Biochemist: A tyrosine on a helix marks this site on small ribosomal subunit protein eS24 from a Candidatus Bathyarchaeota archaeon. The target sequence is MSVLKCQVMNERVNPLLGRREVEFIVHHKNAGTPSRYSIREYFSLNFNVPLEQVYVYSIDTRFGCGISRGIVHIYDTNDVAAKIVPTHIKIRNLKPDERKKYIEEIKRKNFKGKKS

The starting binder is a nanobody: QVQLVESGGGSVQAGGSLRLSCAASGKTSRIKRYGWFRQAPGKEREGVAALNVDSGATYYADSVKGRFTVSLDNAKNTVYLQMNSLKPEDTALYYCAASRGPRPSSVDDYFFVYWGQGTQVTVSA

Here is the predicted structure of the unmutated complex.
Amino acid sequence: MSVLKCQVMNERVNPLLGRREVEFIVHHKNAGTPSRYSIREYFSLNFNVPLEQVYVYSIDTRFGCGISRGIVHIYDTNDVAAKIVPTHIKIRNLKPDERKKYIEEIKRKNFKGKKS
Amino acid sequence: QVQLVESGGGSVQAGGSLRLSCAASGKTSRIKRYGWFRQAPGKEREGVAALNVDSGATYYADSVKGRFTVSLDNAKNTVYLQMNSLKPEDTALYYCAASRGPRPSSVDDYFFVYWGQGTQVTVSA
């Protein structure tokens, strides 16, 4: 049903952080805003880079237009990405299933703490 | 930093010919394929032709086979679309696009990351 149609608007190399910073737009005809994970897969595929080096940092959907704009960072290596990418970005970039499991585990730990 | 700029669009009578150009600039060394796409009002954007930069292999939609020819001038980083025997149904906004990946040679726009702004082609009956 939905077809993810991305295009690159701007690219900048940040050699200090070992990454390429890409501004993109995505057209999502007849569908809602695409997941960060699906955009990660798109850029991993099209830039021929392992998925663990690709992180969507932001995505913003214009109301009523079926167009989203965002920023993706593509790291030179997995090691650099692991060191630089903040935890909250890593979590947002998980598969929906994995993100749900992580959130439920945090809630379980918080509930356990309240019992005392 | 890849930029694609189309030119050569215009109006022509059915049976006529047009040649579209797409000048590529910036870091073009990463480009593996060029493609031409078109979008008529109220329709989905569709792939028209593609060219693999390394092999020179070409790919055409069935609706344009035998009428359209895609070619590349590597020295100028310019891709051409020669359109012959034009029909009113060829009327559309034509886009040049570029791919970085070694993915299949289809004209699926999912595999194209750089896009031009388009040039209008209008074919009168």

Structural biologist: Every structure and effect here is computed by a prediction model, not measured. Numbering is sequential along each chain, without an antibody scheme. The binder's CDR3 lies against target Tyr42, Leu45, Asn46 and Phe47, and reaches strand residues Lys5 and Val8. Each trial edits the best binder so far, the parent.

Biochemist: Is p.Asp109Asn + p.Tyr110Leu, in CDR3, a stronger binder?

Structural biologist: No, it is predicted to be far weaker. In the parent, Asp109 forms a salt bridge with target Lys5, and Tyr110 rests against target Leu4, Tyr42 and Leu45. The variant has no reliable placement, and losing either the charge or the ring could be responsible.

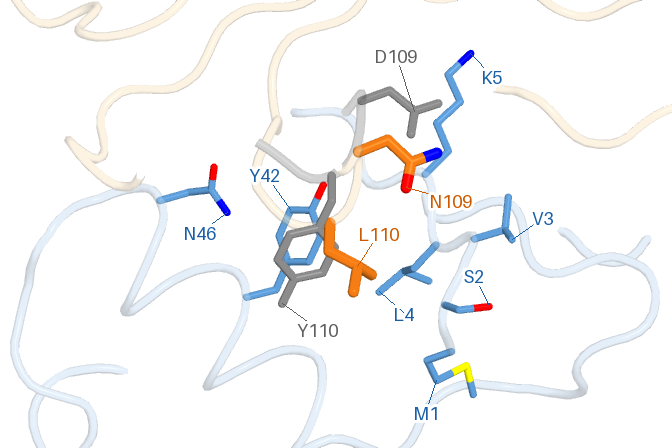
Edits p.Asp109Asn + p.Tyr110Leu near target Leu4, Lys5 and Tyr42, with old side chains gray, new ones orange and target residues blue. Each close-up shows one of several predicted models, with close polar atoms joined by dashes; the text counts only contacts that most of the models share.

Biochemist: I need a binder at least as good as the parent. Does p.Ser99Thr clear that bar?

Structural biologist: No, the prediction falls far short, with no dependable pose. Ser99 makes no lasting target contact, so contacts don't explain this. Threonine's branching may disturb CDR3.

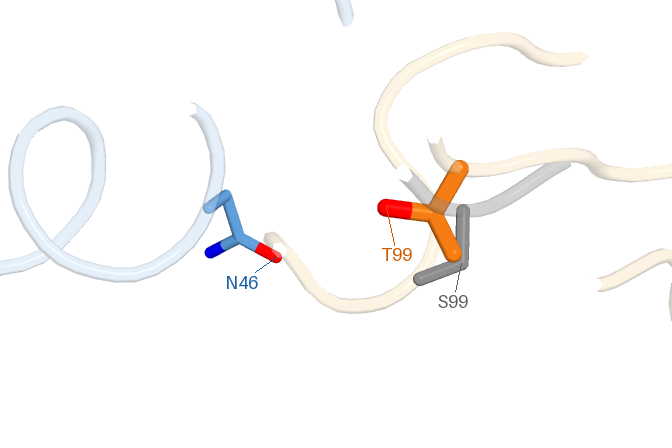
Edit p.Ser99Thr overlaid on the parent's pose, near target Asn46.

Biochemist: Summarise the binding consequence of p.Ala57Ser + p.Arg100Leu.

Structural biologist: Enhanced predicted binding, making this the parent. Position 57, in CDR2, stays off the target. Leu100 keeps arginine's contact with target Phe47 and adds a backbone hydrogen bond to target Asn46. Binder Ser99, Gly101 and Phe112 also gain bonds to Asn46, while Tyr110 loses one to target Tyr42. Leucine plausibly suits the nonpolar ring, though neither edit is isolated.

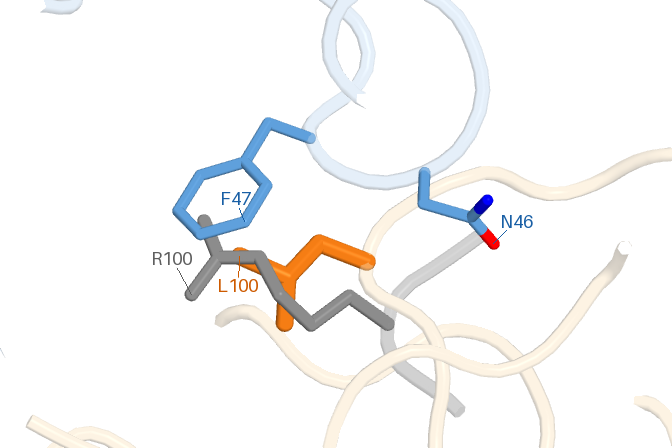
Edit p.Arg100Leu beside target Asn46 and Phe47.

Biochemist: How does p.Pro102Thr + p.Tyr110Leu alter recognition?

Structural biologist: Modelled recognition worsens sharply, and the binder finds no convincing position. The parent's Pro102 touches target Asn48, while Tyr110 covers the Tyr42 and Leu45 patch. Both poor variants with Leu110 cast suspicion on it, but each carries another edit.

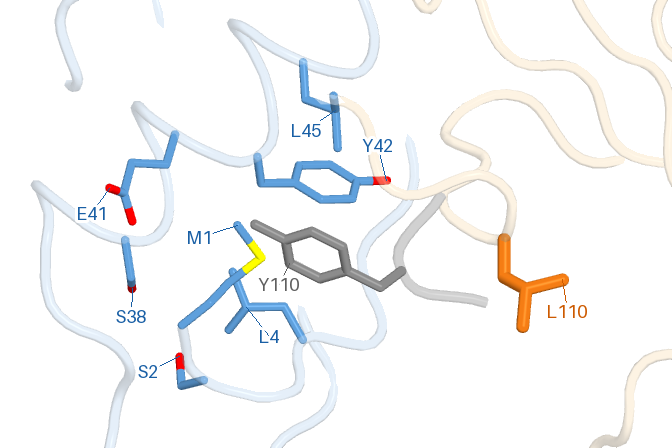
Edit p.Tyr110Leu overlaid on the parent's pose, near target Leu4, Tyr42 and Leu45.

Biochemist: Does p.Gly101Asn + p.Asp109Glu bind more strongly?

Structural biologist: Yes, the model has it stronger, and both edits carry forward. Asp109 only grazes target Lys5 in the parent, whereas the longer glutamate settles against it. Asn101 brushes target Leu45 and Asn48. Binder positions 99, 100, 101 and 112 lose bonds to target Asn46, but Leu100's backbone gains one to Asn48 and Tyr110's regains Tyr42. Either edit could drive the gain.

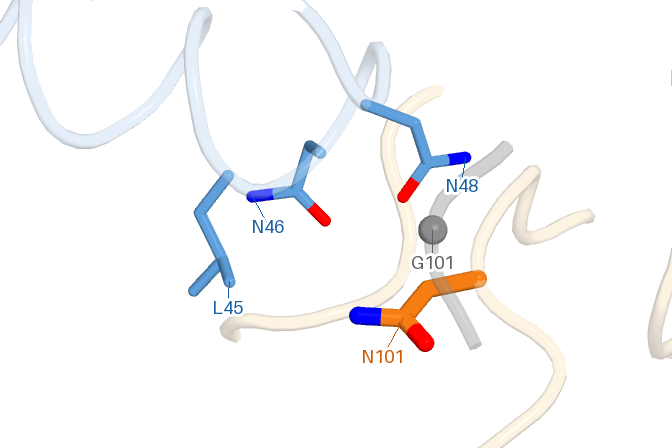
Edit p.Gly101Asn near target Leu45, Asn46 and Asn48.

Biochemist: Does p.Leu100Phe + p.Val113Ile at least match the parent?

Structural biologist: No, it is predicted to fall short. Phe100 still meets target Phe47, its backbone bond moving from Asn48 to Asn46. Ile113 extends valine's packing on target Tyr42 and Asn46 to Val8, Phe43 and Phe47. However, binder Arg30 loses a salt bridge with target Glu11, Tyr110 loses its Tyr42 bond, and binder Lys27 nears the like-charged target Arg20. The added bulk may shift the binder.

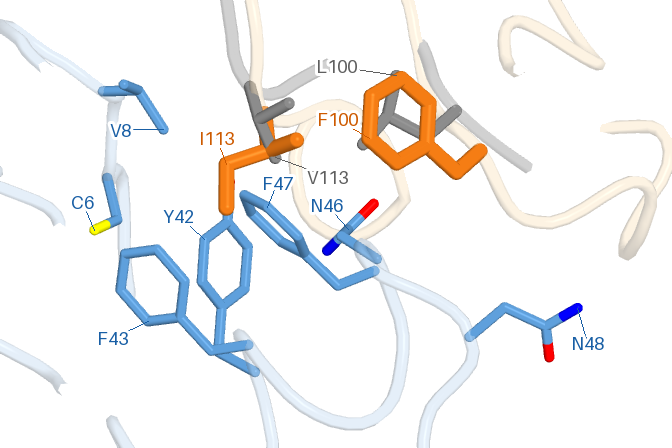
Edits p.Leu100Phe + p.Val113Ile among target Val8, Tyr42, Phe43 and Phe47.

Biochemist: What is the binding consequence of p.Tyr110Trp + p.Phe112Leu?

Structural biologist: Greatly reduced binding in the prediction, with no trustworthy pose. The parent's Phe112 only skims target Cys6, Tyr42 and Asn46. Tryptophan may be too large for Tyr110's place against the helix, or Phe112 may support the loop.

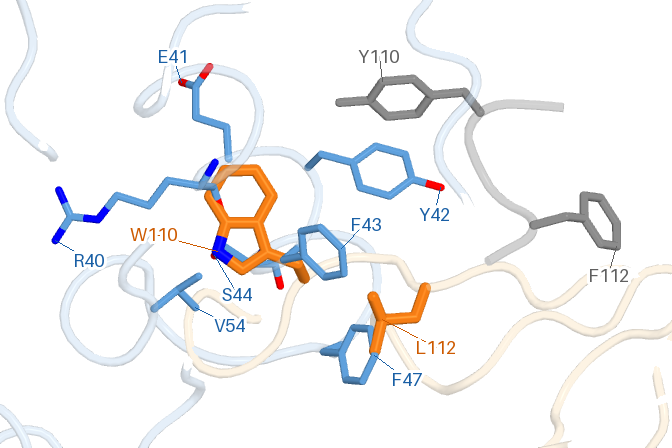
Edits p.Tyr110Trp + p.Phe112Leu overlaid on the parent's pose, with target Glu41, Tyr42 and Phe43.

Biochemist: How does p.Phe111His change recognition?

Structural biologist: Predicted recognition worsens. Phe111 leans on target Leu45, while histidine hardly reaches Leu45 or Asn46. A smaller, more polar ring probably covers that leucine less well.

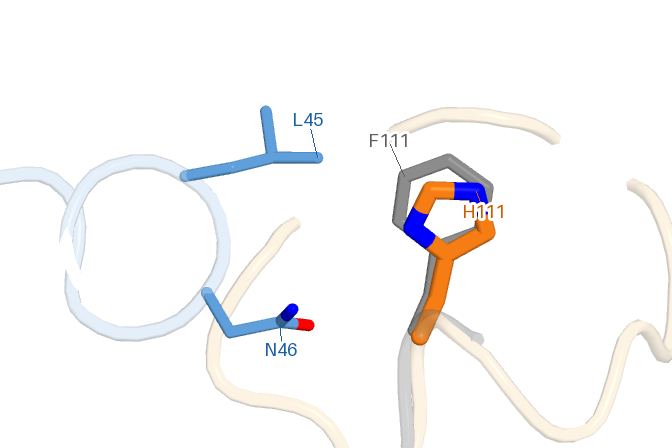
Edit p.Phe111His beside target Leu45 and Asn46.

Biochemist: Is p.Arg30Gln + p.Phe111His a stronger binder?

Structural biologist: No, it is modelled as much weaker. His111 again makes only glancing contact. In CDR1, Gln30 gives up arginine's salt bridge with target Glu11, though it removes a like charge near target Arg20. The drop exceeds that of His111 alone, suggesting the bridge outweighs the repulsion.

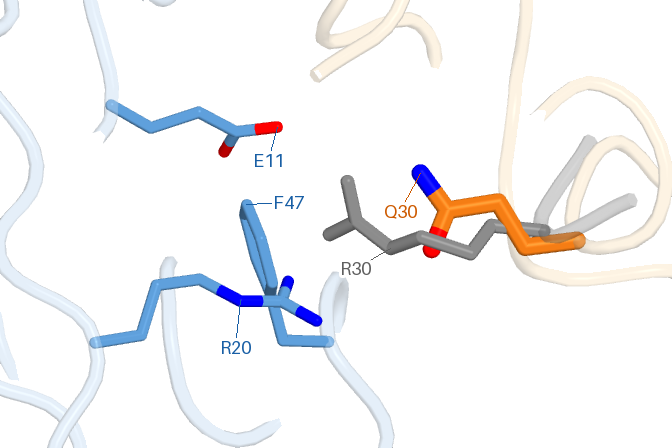
Edit p.Arg30Gln near target Glu11, Arg20 and Phe47.

Biochemist: Does p.Leu100Pro + p.Asn101Asp clear the parent's bar?

Structural biologist: No, the prediction misses it widely and leaves the placement uncertain. Proline could distort the backbone where Leu100 engages target Phe47 and Asn48, and aspartate brings charge near target Leu45. Their effects can't be separated.

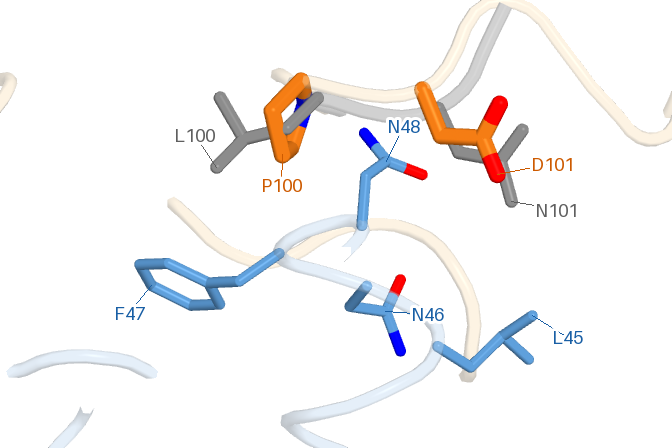
Edits p.Leu100Pro + p.Asn101Asp overlaid on the parent's pose, along target Leu45 to Asn48.

Biochemist: Sum up the effect of p.Tyr110Phe + p.Phe111Tyr.

Structural biologist: Essentially unaltered predicted binding, so the parent stays. Phe110 loses contact with target Val3 but keeps the packing on Tyr42 and Leu45 and the backbone bonds to Tyr42 and Asn46. Tyr111 still rests on Leu45. The rings seem to matter more than the hydroxyl.

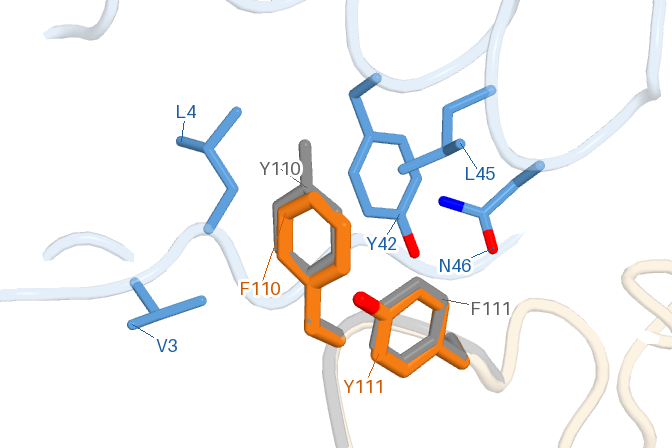
Edits p.Tyr110Phe + p.Phe111Tyr against target Tyr42, Leu45 and Asn46.

Biochemist: What does p.Tyr110Lys do to recognition?

Structural biologist: It worsens greatly in the model. Lysine retains both backbone bonds but loses the packing on target Val3, Tyr42 and Leu45. This lone edit suggests that backbone bonds are not enough, and that a flexible, charged chain suits this nonpolar patch poorly.

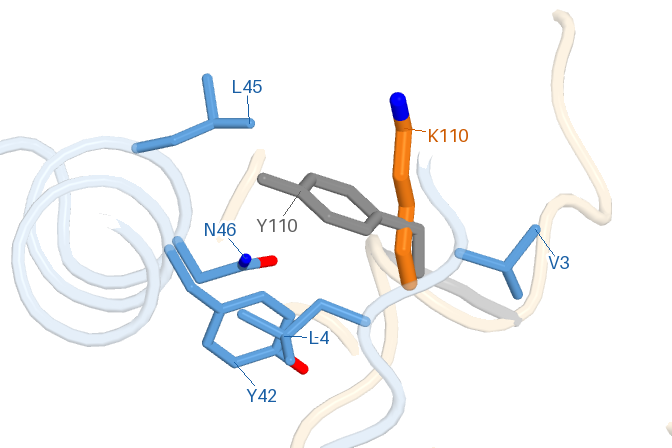
Edit p.Tyr110Lys near target Val3, Tyr42, Leu45 and Asn46.

Biochemist: Is p.Tyr110Arg + p.Phe111Val stronger?

Structural biologist: No, its expected binding is far weaker. Arg110 turns toward target Val3, Leu4 and Lys5 and bonds to Ser2's backbone, while Val111 scarcely touches target Asn46. Neither packs against Leu45, and framework Glu44 loses its salt bridge with target Lys5. The new contacts apparently cannot compensate.

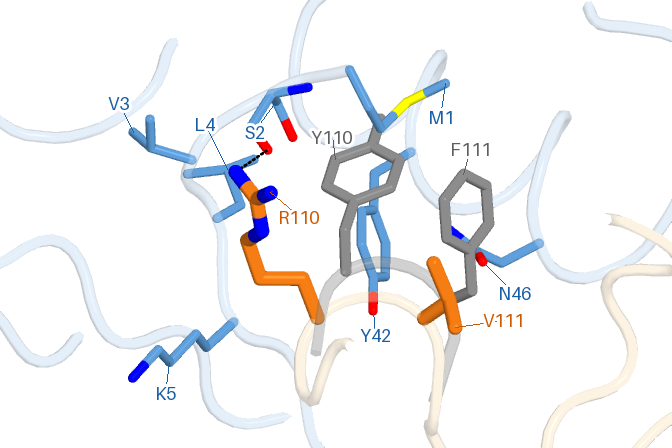
Edits p.Tyr110Arg + p.Phe111Val with target Ser2 to Lys5, Tyr42 and Asn46.

Biochemist: Is p.Val113Pro at least as good as the parent?

Structural biologist: Yes, it is predicted to surpass it, and becomes the parent. Like valine, proline makes a backbone bond with target Val8 and nestles against Tyr42 and Asn46. Unchanged contacts don't explain the gain, but proline may hold the loop in its bound shape.

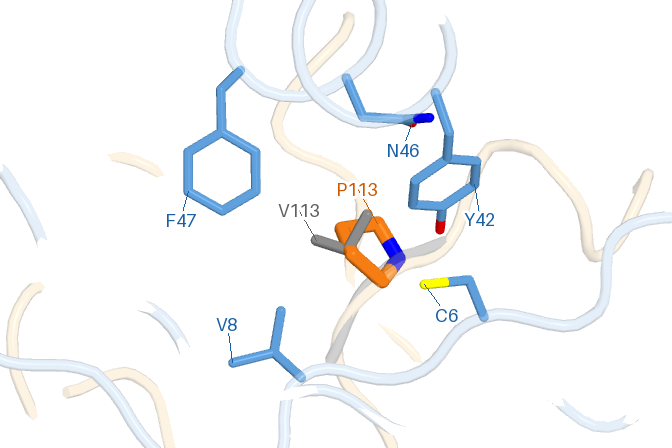
Edit p.Val113Pro beside target Val8, Tyr42 and Asn46.

Biochemist: Summarise what p.Val107Leu + p.Pro113Val does to binding.

Structural biologist: Reduced predicted binding, so the parent stays. Neither residue at 107 contacts the target steadily, and Val113 makes the same contacts as proline. The loss fits undoing the previous gain, although Leu107 may contribute.

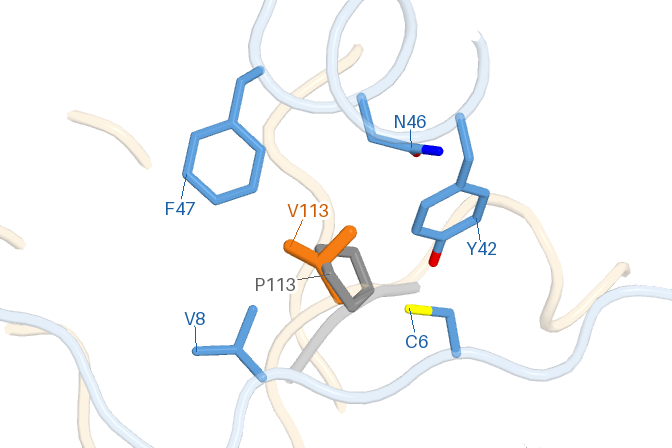
Edit p.Pro113Val beside target Val8, Tyr42 and Asn46.

Biochemist: Which design is best overall?

Structural biologist: The one carrying p.Ala57Ser + p.Arg100Leu + p.Gly101Asn + p.Asp109Glu + p.Val113Pro. It is predicted to bind far better than the start, with a confidently modelled interface: QVQLVESGGGSVQAGGSLRLSCAASGKTSRIKRYGWFRQAPGKEREGVAALNVDSGSTYYADSVKGRFTVSLDNAKNTVYLQMNSLKPEDTALYYCAASLNPRPSSVDEYFFPYWGQGTQVTVSA

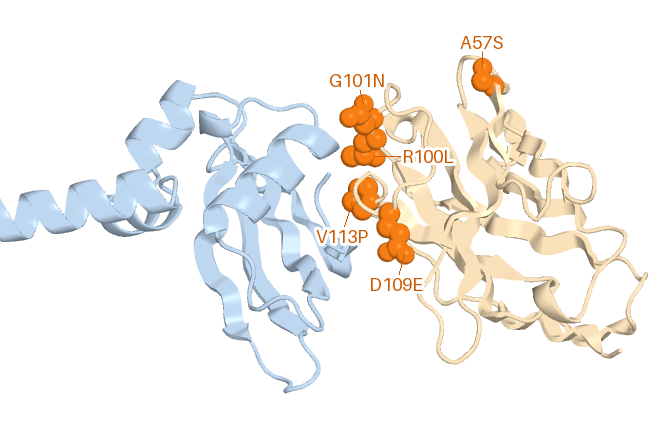
The final complex, with the target pale blue, the binder pale orange and side chains that differ from the start as orange spheres.

Biochemist: What does this target want from a binder?

Structural biologist: The predictions favor tyrosine or phenylalanine at binder positions 110 and 111, covering target Tyr42 and Leu45, and proline at 113, bonded to target Val8. They favor Arg30 opposite target Glu11. Leu100 on target Phe47, Asn101 and Glu109 belong to improved designs, though each arrives with another edit. Framework Glu44 pairs with target Lys5, Tyr114 meets Val8 and Glu11, and Trp115 meets Gln7, all untested by edits.

The predictions argue against positive charge at 110, histidine at 111 and threonine at 99. With less certainty, they also disfavor leucine or tryptophan at 110, proline at 100, and added bulk at 100 and 113 together.